Researcher: The target is the medium/long-chain acyl-CoA thioesterase YigI from Burkholderiales.

Target sequence: MTPEQLVRKVTAITGYTHAAGVEVVSAEPGQVTLSLAKKPELLQFNGFFHGGVVSGLADHAAGAAATTALPAGKIAVTVDLHVNFLAPAKGQTLLAKARTLQVGGTICVVAVELVTHPAEGQGPCAVAHVTLRVVDMPPLK

Starting minibinder: DNDDVDRVAFLIVSKIVSEFRRKGAKYFNVRITKDYERRIVPVRVIGYRKDGSILAYKSVRAKVSN

The two are predicted to dock like this:
């Protein structure tokens, strides 16, 4: 199973990511890019992506990136998620670009950049650092 | 289940961030810690004005029932 196949399967299984419409743009070992199209259900009252939506996409992208860097039969689950919101998420598409910084036997660390298209300014709308615990992959339903 | 912990975490963040934005916050620092075993989700949000000064902060320790 390729990293891309694995990330697509995991993204489709969970109710939250499936219901929100999260899509996999690319997946390689330790590097995953996800996208999320703007929908009314995902927005704050003023039309920006909700902070929880931005945080949730970062969280899933980090888990996916870490898991693609782990041996078969292992998955990463989030312990701590730290997000700095740098600009409003005003675009039509929200992208989360996750890059694994460290893969240990027990702990993974992932950095995530969140950008919108069209972009608001030159930089990301948010950045996140995620600490994850390595666990055995649960049986698939 | 673990999916409920994830849902509660992100709903709380959305609620707090929206509240602070209505008060004028422009930037945010958000920390979410997930304890799946105890079903507890500590969430901290700091909202900043455009000049970088702190406008508001909130710390919530959510218990996910059942």

Modeller: All structures and binding outcomes here are a model's predictions, not experimental measurements.

Researcher: What does R22F+F28W do to the starting binder?

Modeller: Predicted binding is far weaker, so the starting design remains the parent. In it, helix residue R22 only grazes the target's F45, while strand residue F28 rests against the target's F85 and pairs with its backbone. The variant has no reliable placement on the target, and neither substitution can be blamed separately.

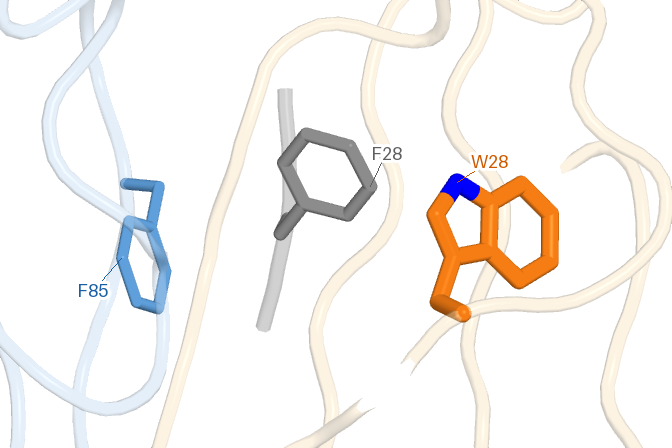
F28W overlaid on the parent's pose, with the old side chain gray, the new one orange and target residue F85 blue. In every panel, a dashed line is a polar contact in that particular model; the discussion ignores those that don't recur across predictions.

Researcher: And I32K, on the binder's first strand?

Modeller: It is predicted to be very harmful and is dropped. I32 packs against the target's L81 and hydrogen-bonds to it through the backbone. With lysine, the binder's position becomes uncertain, plausibly because a charge suits this hydrophobic contact poorly.

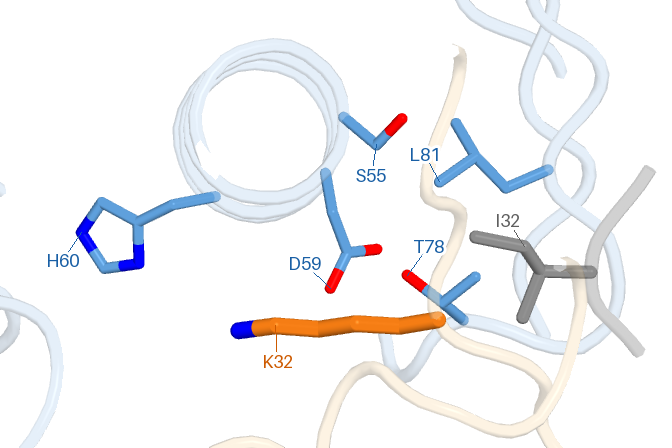
I32K overlaid on the parent's pose, with target residues S55, D59, H60, T78 and L81.

Researcher: What about R7M, in the first helix?

Modeller: Predicted binding is far stronger, and this variant becomes the parent. R7 has no consistent partner, whereas methionine lies against the target's Y16, probably because its flexible, nonpolar chain suits an aromatic ring. The binder's F10 also shifts from target residues S55, G56 and D59 toward V53, and its V13 picks up the target's G51.

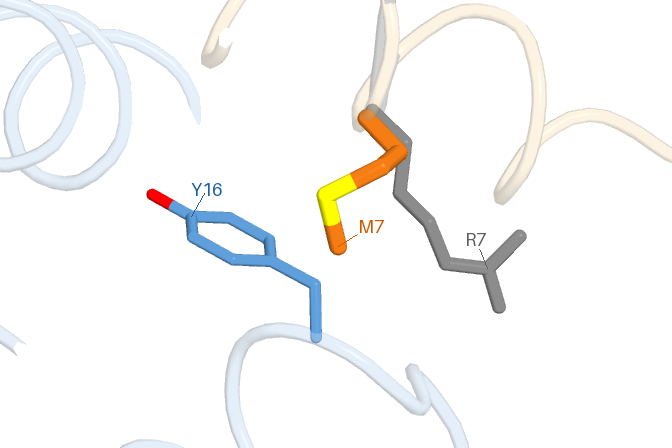
R7M beside target residue Y16.

Researcher: How does D3Y fare?

Modeller: It is predicted to be harmless but no help, so the parent stays. The binder's D3 hydrogen-bonds to the backbone of the target's G15, while tyrosine finds no lasting contact. That bond at the start of the helix appears dispensable.

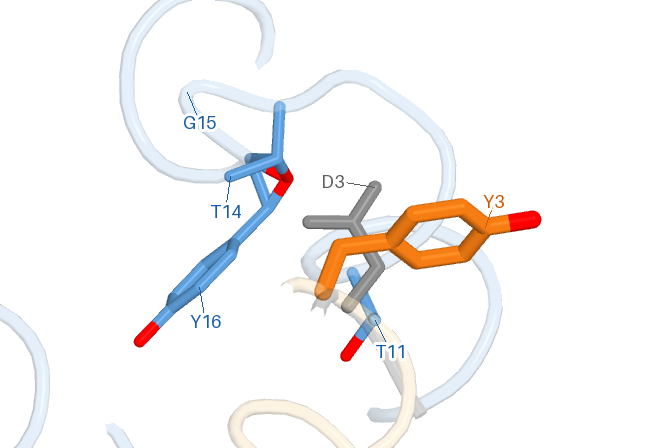
D3Y with target residues T11, T14, G15 and Y16.

Researcher: And R21A, farther along the helix?

Modeller: Predicted binding is about the same, and the parent is kept. R21 hydrogen-bonds to the target's Q44 and leans on Q44 and F48. Alanine touches the target's F45 instead, and the binder's F10 moves back from V53 to S55, G56 and D59 on the target. Arginine's contacts seem to add little overall.

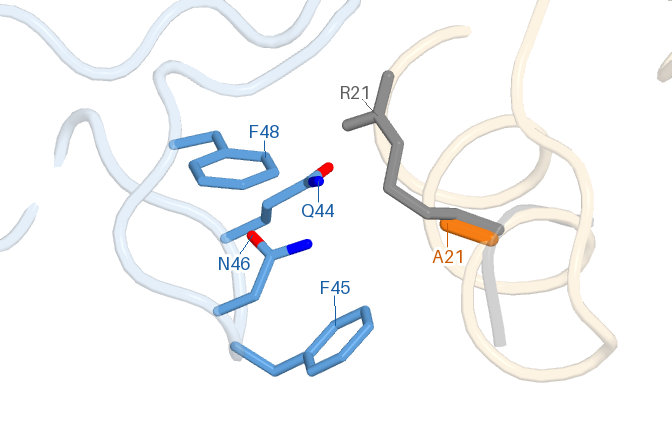
R21A with target residues Q44, F45, N46 and F48.

Researcher: What happens with T33H, on the strand?

Modeller: The substitution is predicted to be neutral and is not adopted. Histidine preserves threonine's hydrogen bond to the target's D80 and adds packing there, while the binder's N29 gains a hydrogen bond to the target's H82. Extra contacts need not make a better design.

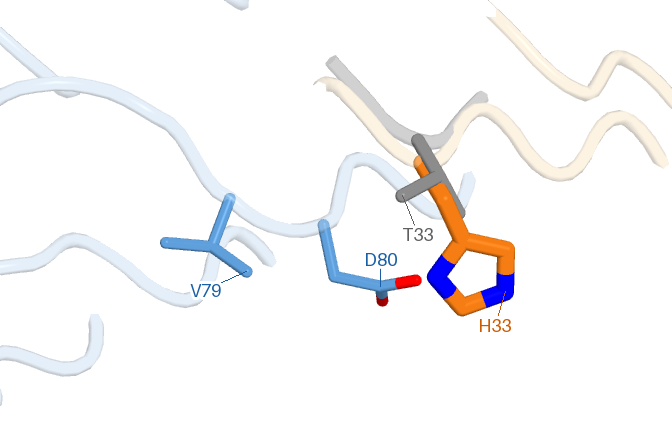
T33H beside target residues V79 and D80.

Researcher: What about R21K+I32V?

Modeller: Predicted binding is weaker, so both are left behind. Lysine keeps the hydrogen bond to the target's Q44 but loses arginine's packing on Q44 and F48. Valine retains both kinds of contact with the target's L81, while the binder's V13 loses the target's G51. Reduced packing could be responsible, but this pair does not separate the substitutions.

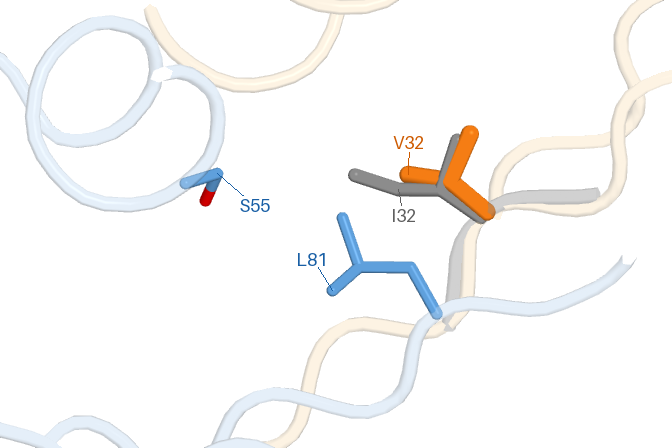
I32V with target residues S55 and L81.

Researcher: And I32N?

Modeller: It is predicted to be very harmful, and isoleucine stays. Asparagine still touches the target's L81 and pairs with its backbone, so the contacts alone do not explain the loss. Since the two side chains are similar in size, the likely cause is a polar amide sitting where hydrocarbon is preferred.

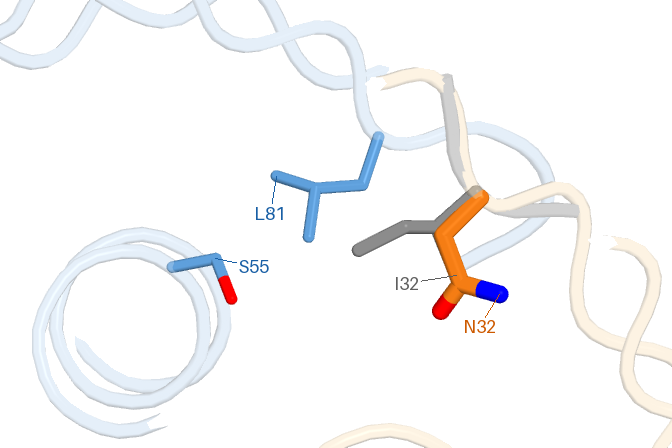
I32N with target residues S55 and L81.

Researcher: How does R21G compare with the parent?

Modeller: Predicted binding hardly changes, and the parent stands. Glycine gives up the contacts with the target's Q44 and F48 without replacing them, and the binder's F10 shifts as it does with R21A. This again suggests that the side chain at 21 is optional.

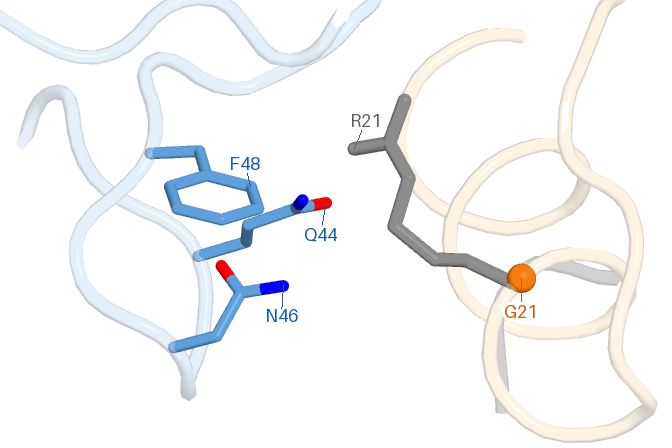
R21G with target residues Q44, N46 and F48.

Researcher: What does T33W+Y36D do?

Modeller: The pair is predicted to be harmful and is discarded. Tryptophan loses threonine's hydrogen bond to the target's D80 and only skims V79 and D80. In the following loop, aspartate loses tyrosine's packing against the target's V77. The binder's F10 again trades the target's V53 for S55, G56 and D59. Either substitution could account for the result.

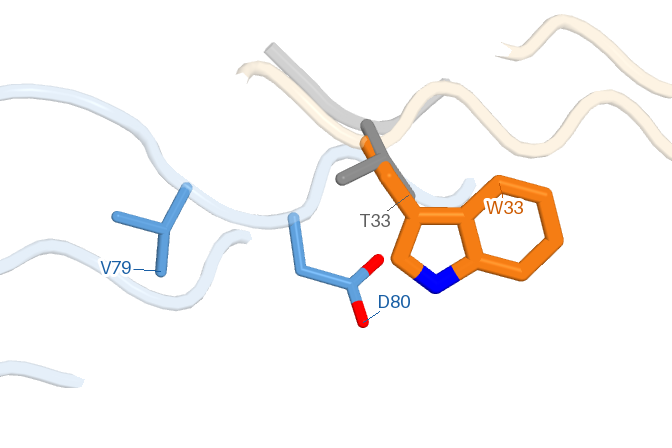
T33W beside target residues V79 and D80.

Researcher: And D3L+F10R, both in the helix?

Modeller: Together they are predicted to be harmless, with no gain to carry forward. Leucine loses the hydrogen bond to the target's G15 and sits at the fringe of T14 and G15. Where F10 touches the target's G52 and V53, arginine lies along Y16, G52 and G56. Binder position 10 apparently does not require an aromatic ring.

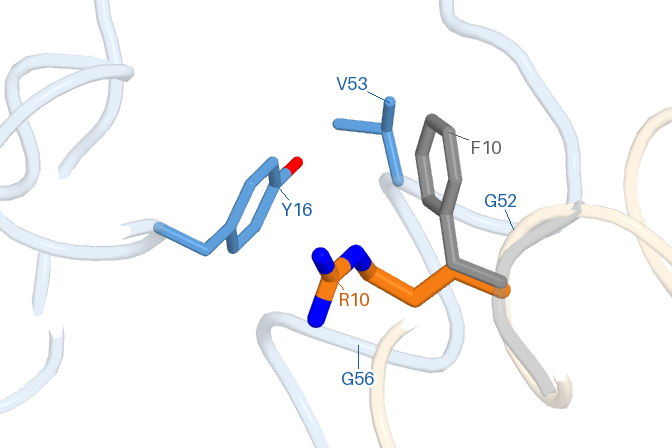
F10R with target residues Y16, G52, V53 and G56.

Researcher: What about F10N+F28L?

Modeller: Predicted binding is stronger, and both join R7M in the parent. Asparagine keeps the target's G52 but lets go of V53, and leucine preserves the packing and backbone bond with the target's F85. The binder's V13 and V17 now reach F85 too, although V13 leaves the target's G51 and R21 leaves the target's Q44. Smaller side chains may let the helix settle against F85, but neither substitution can be credited alone.

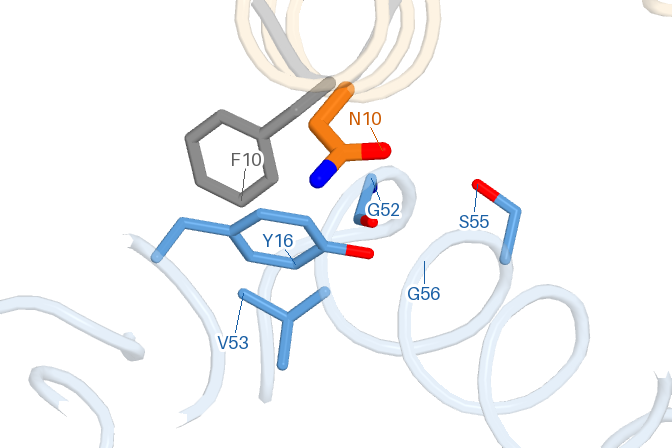
F10N with target residues Y16, G52, V53, S55 and G56.

Researcher: How does K26F fare on that parent?

Modeller: It is predicted to be neutral, so lysine stays. Either side chain at this strand position only brushes the target's F85 and L86, which may leave the ring little to bury. The binder's V17 gains a contact with the target's G51, without evident benefit.

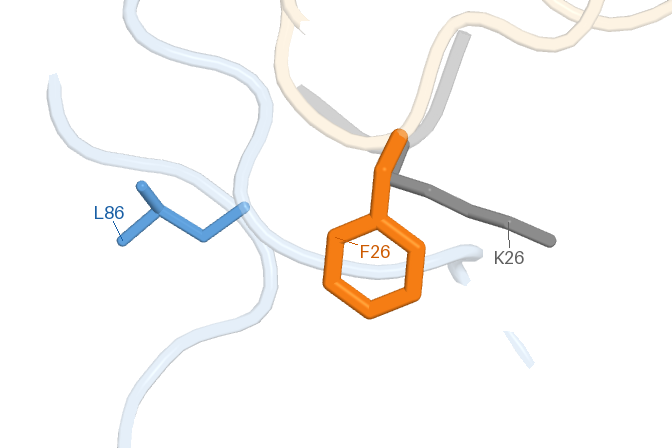
K26F beside target residue L86.

Researcher: And L28W+I32R?

Modeller: Predicted binding is much weaker, and the parent is unchanged. Tryptophan retains the packing and backbone bond with the target's F85, as arginine does with L81. Arginine even forms a salt bridge to the target's D59, and the binder's D6 no longer sits near that like charge. These contacts do not explain the loss. Burying a charge at 32 would fit the lysine result, though crowding at 28 may also matter.

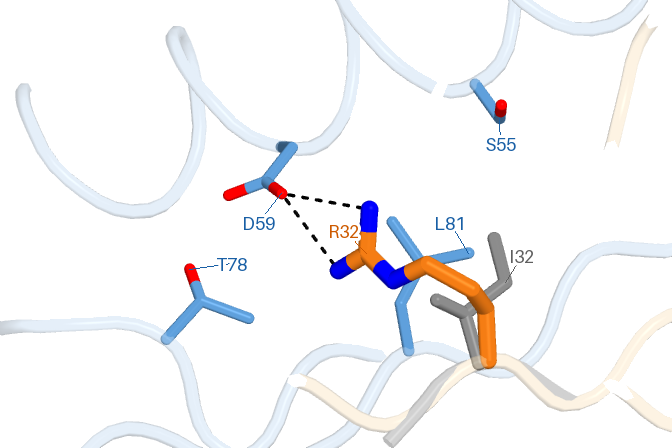
I32R with target residues S55, D59, T78 and L81.

Researcher: What happens with Y27I+Y36I?

Modeller: The combination is predicted to be harmful, so both tyrosines remain. Isoleucine at strand position 27 still rests on the target's L86, but at loop position 36 it loses the target's V77. T33W+Y36D loses that contact too, suggesting that it matters, although neither variant isolates it.

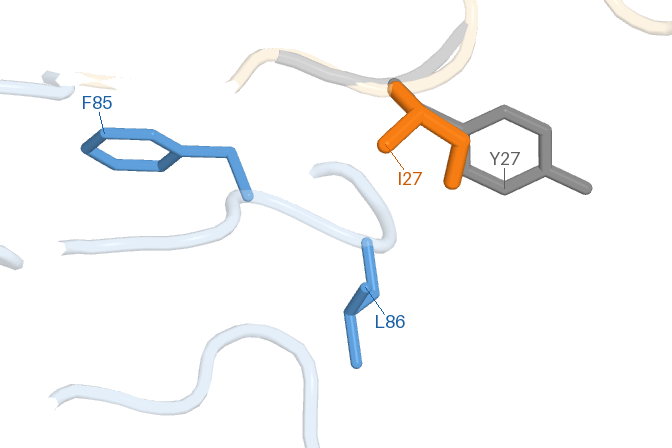
Y27I beside target residues F85 and L86.

Researcher: What about R31H, on the strand?

Modeller: Predicted binding holds level, and arginine is retained. Both side chains lie against the target's D80 and H82, with histidine replacing the salt bridge to D80 with a hydrogen bond. A polar partner for D80 may be enough.

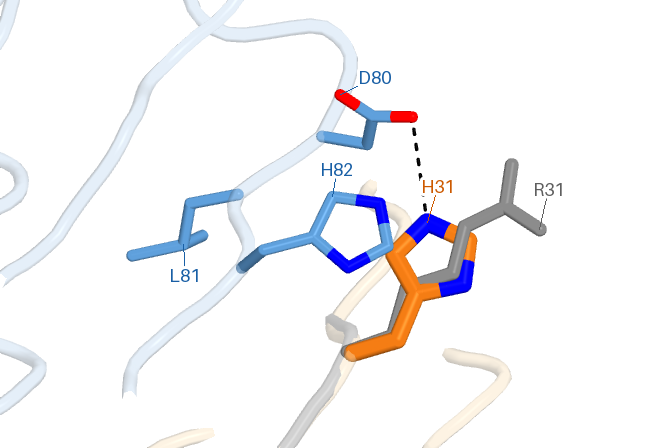
R31H with target residues D80, L81 and H82.

Researcher: And D3A+I32V?

Modeller: This pair is predicted to be harmless, but does not displace the parent. Alanine gives up the hydrogen bond to the target's G15, while valine maintains the packing and backbone bond with the target's L81. Valine, branched and nonpolar like isoleucine, seems tolerable here. The loss with R21K+I32V may therefore depend on the lysine or on the different parent.

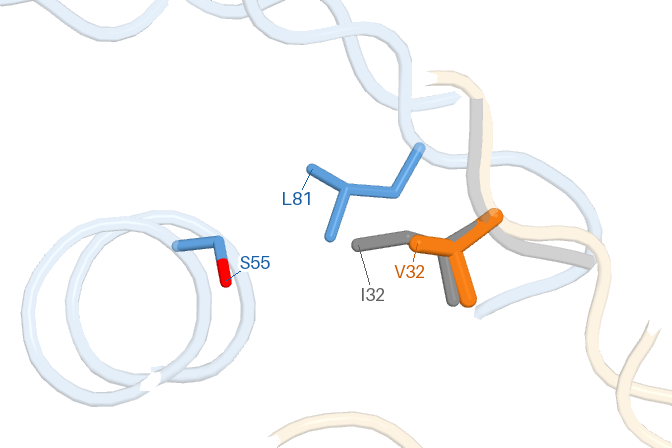
I32V with target residues S55 and L81.

Researcher: Which design is best overall?

Modeller: The one carrying R7M+F10N+F28L. Its predicted binding is far stronger than the starting design's, and its interface is modelled with confidence.

Final sequence: DNDDVDMVANLIVSKIVSEFRRKGAKYLNVRITKDYERRIVPVRVIGYRKDGSILAYKSVRAKVSN

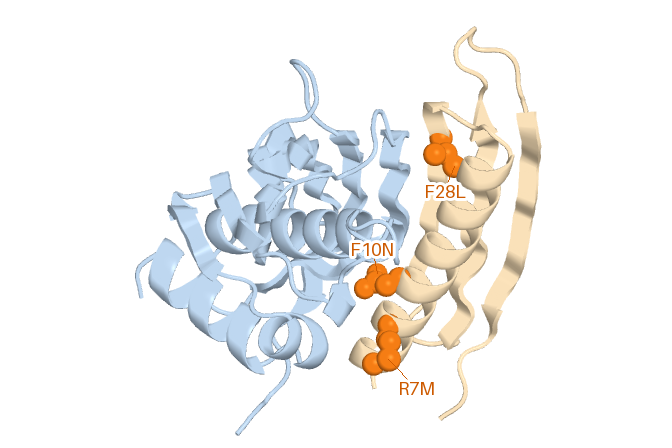
The final complex, with the target pale blue, the binder pale orange and side chains that differ from the start as orange spheres.

Researcher: What does this target want from a binder?

Modeller: The predictions favor a strand that pairs with the target's own, through backbone bonds from binder positions 28, 30, 32 and 34 to target residues F85, V83, L81 and V79. Binder position 32 wants a branched, nonpolar side chain against the target's L81, with isoleucine the safest. Avoid lysine and asparagine there. Arginine at 32 and tryptophan at 28 are also suspect, though each appears only in paired substitutions.

On the binder's helix, the predictions favor methionine over arginine at 7, although its contact with the target's Y16 is not a steady feature of the final model. They also favor N10 together with L28, an arrangement in which the binder's V13, V17, L28 and V30 gather around the target's F85.

The binder's Y36 looks worth keeping against the target's V77, and possibly Y27 against the target's L86. Its R31, K34 and E37 form salt bridges with the target's D80, D59 and R133, respectively, but only 31 is varied, and histidine serves about as well. Binder positions 3, 21 and 26 tolerate the single substitutions tried, with no predicted gain.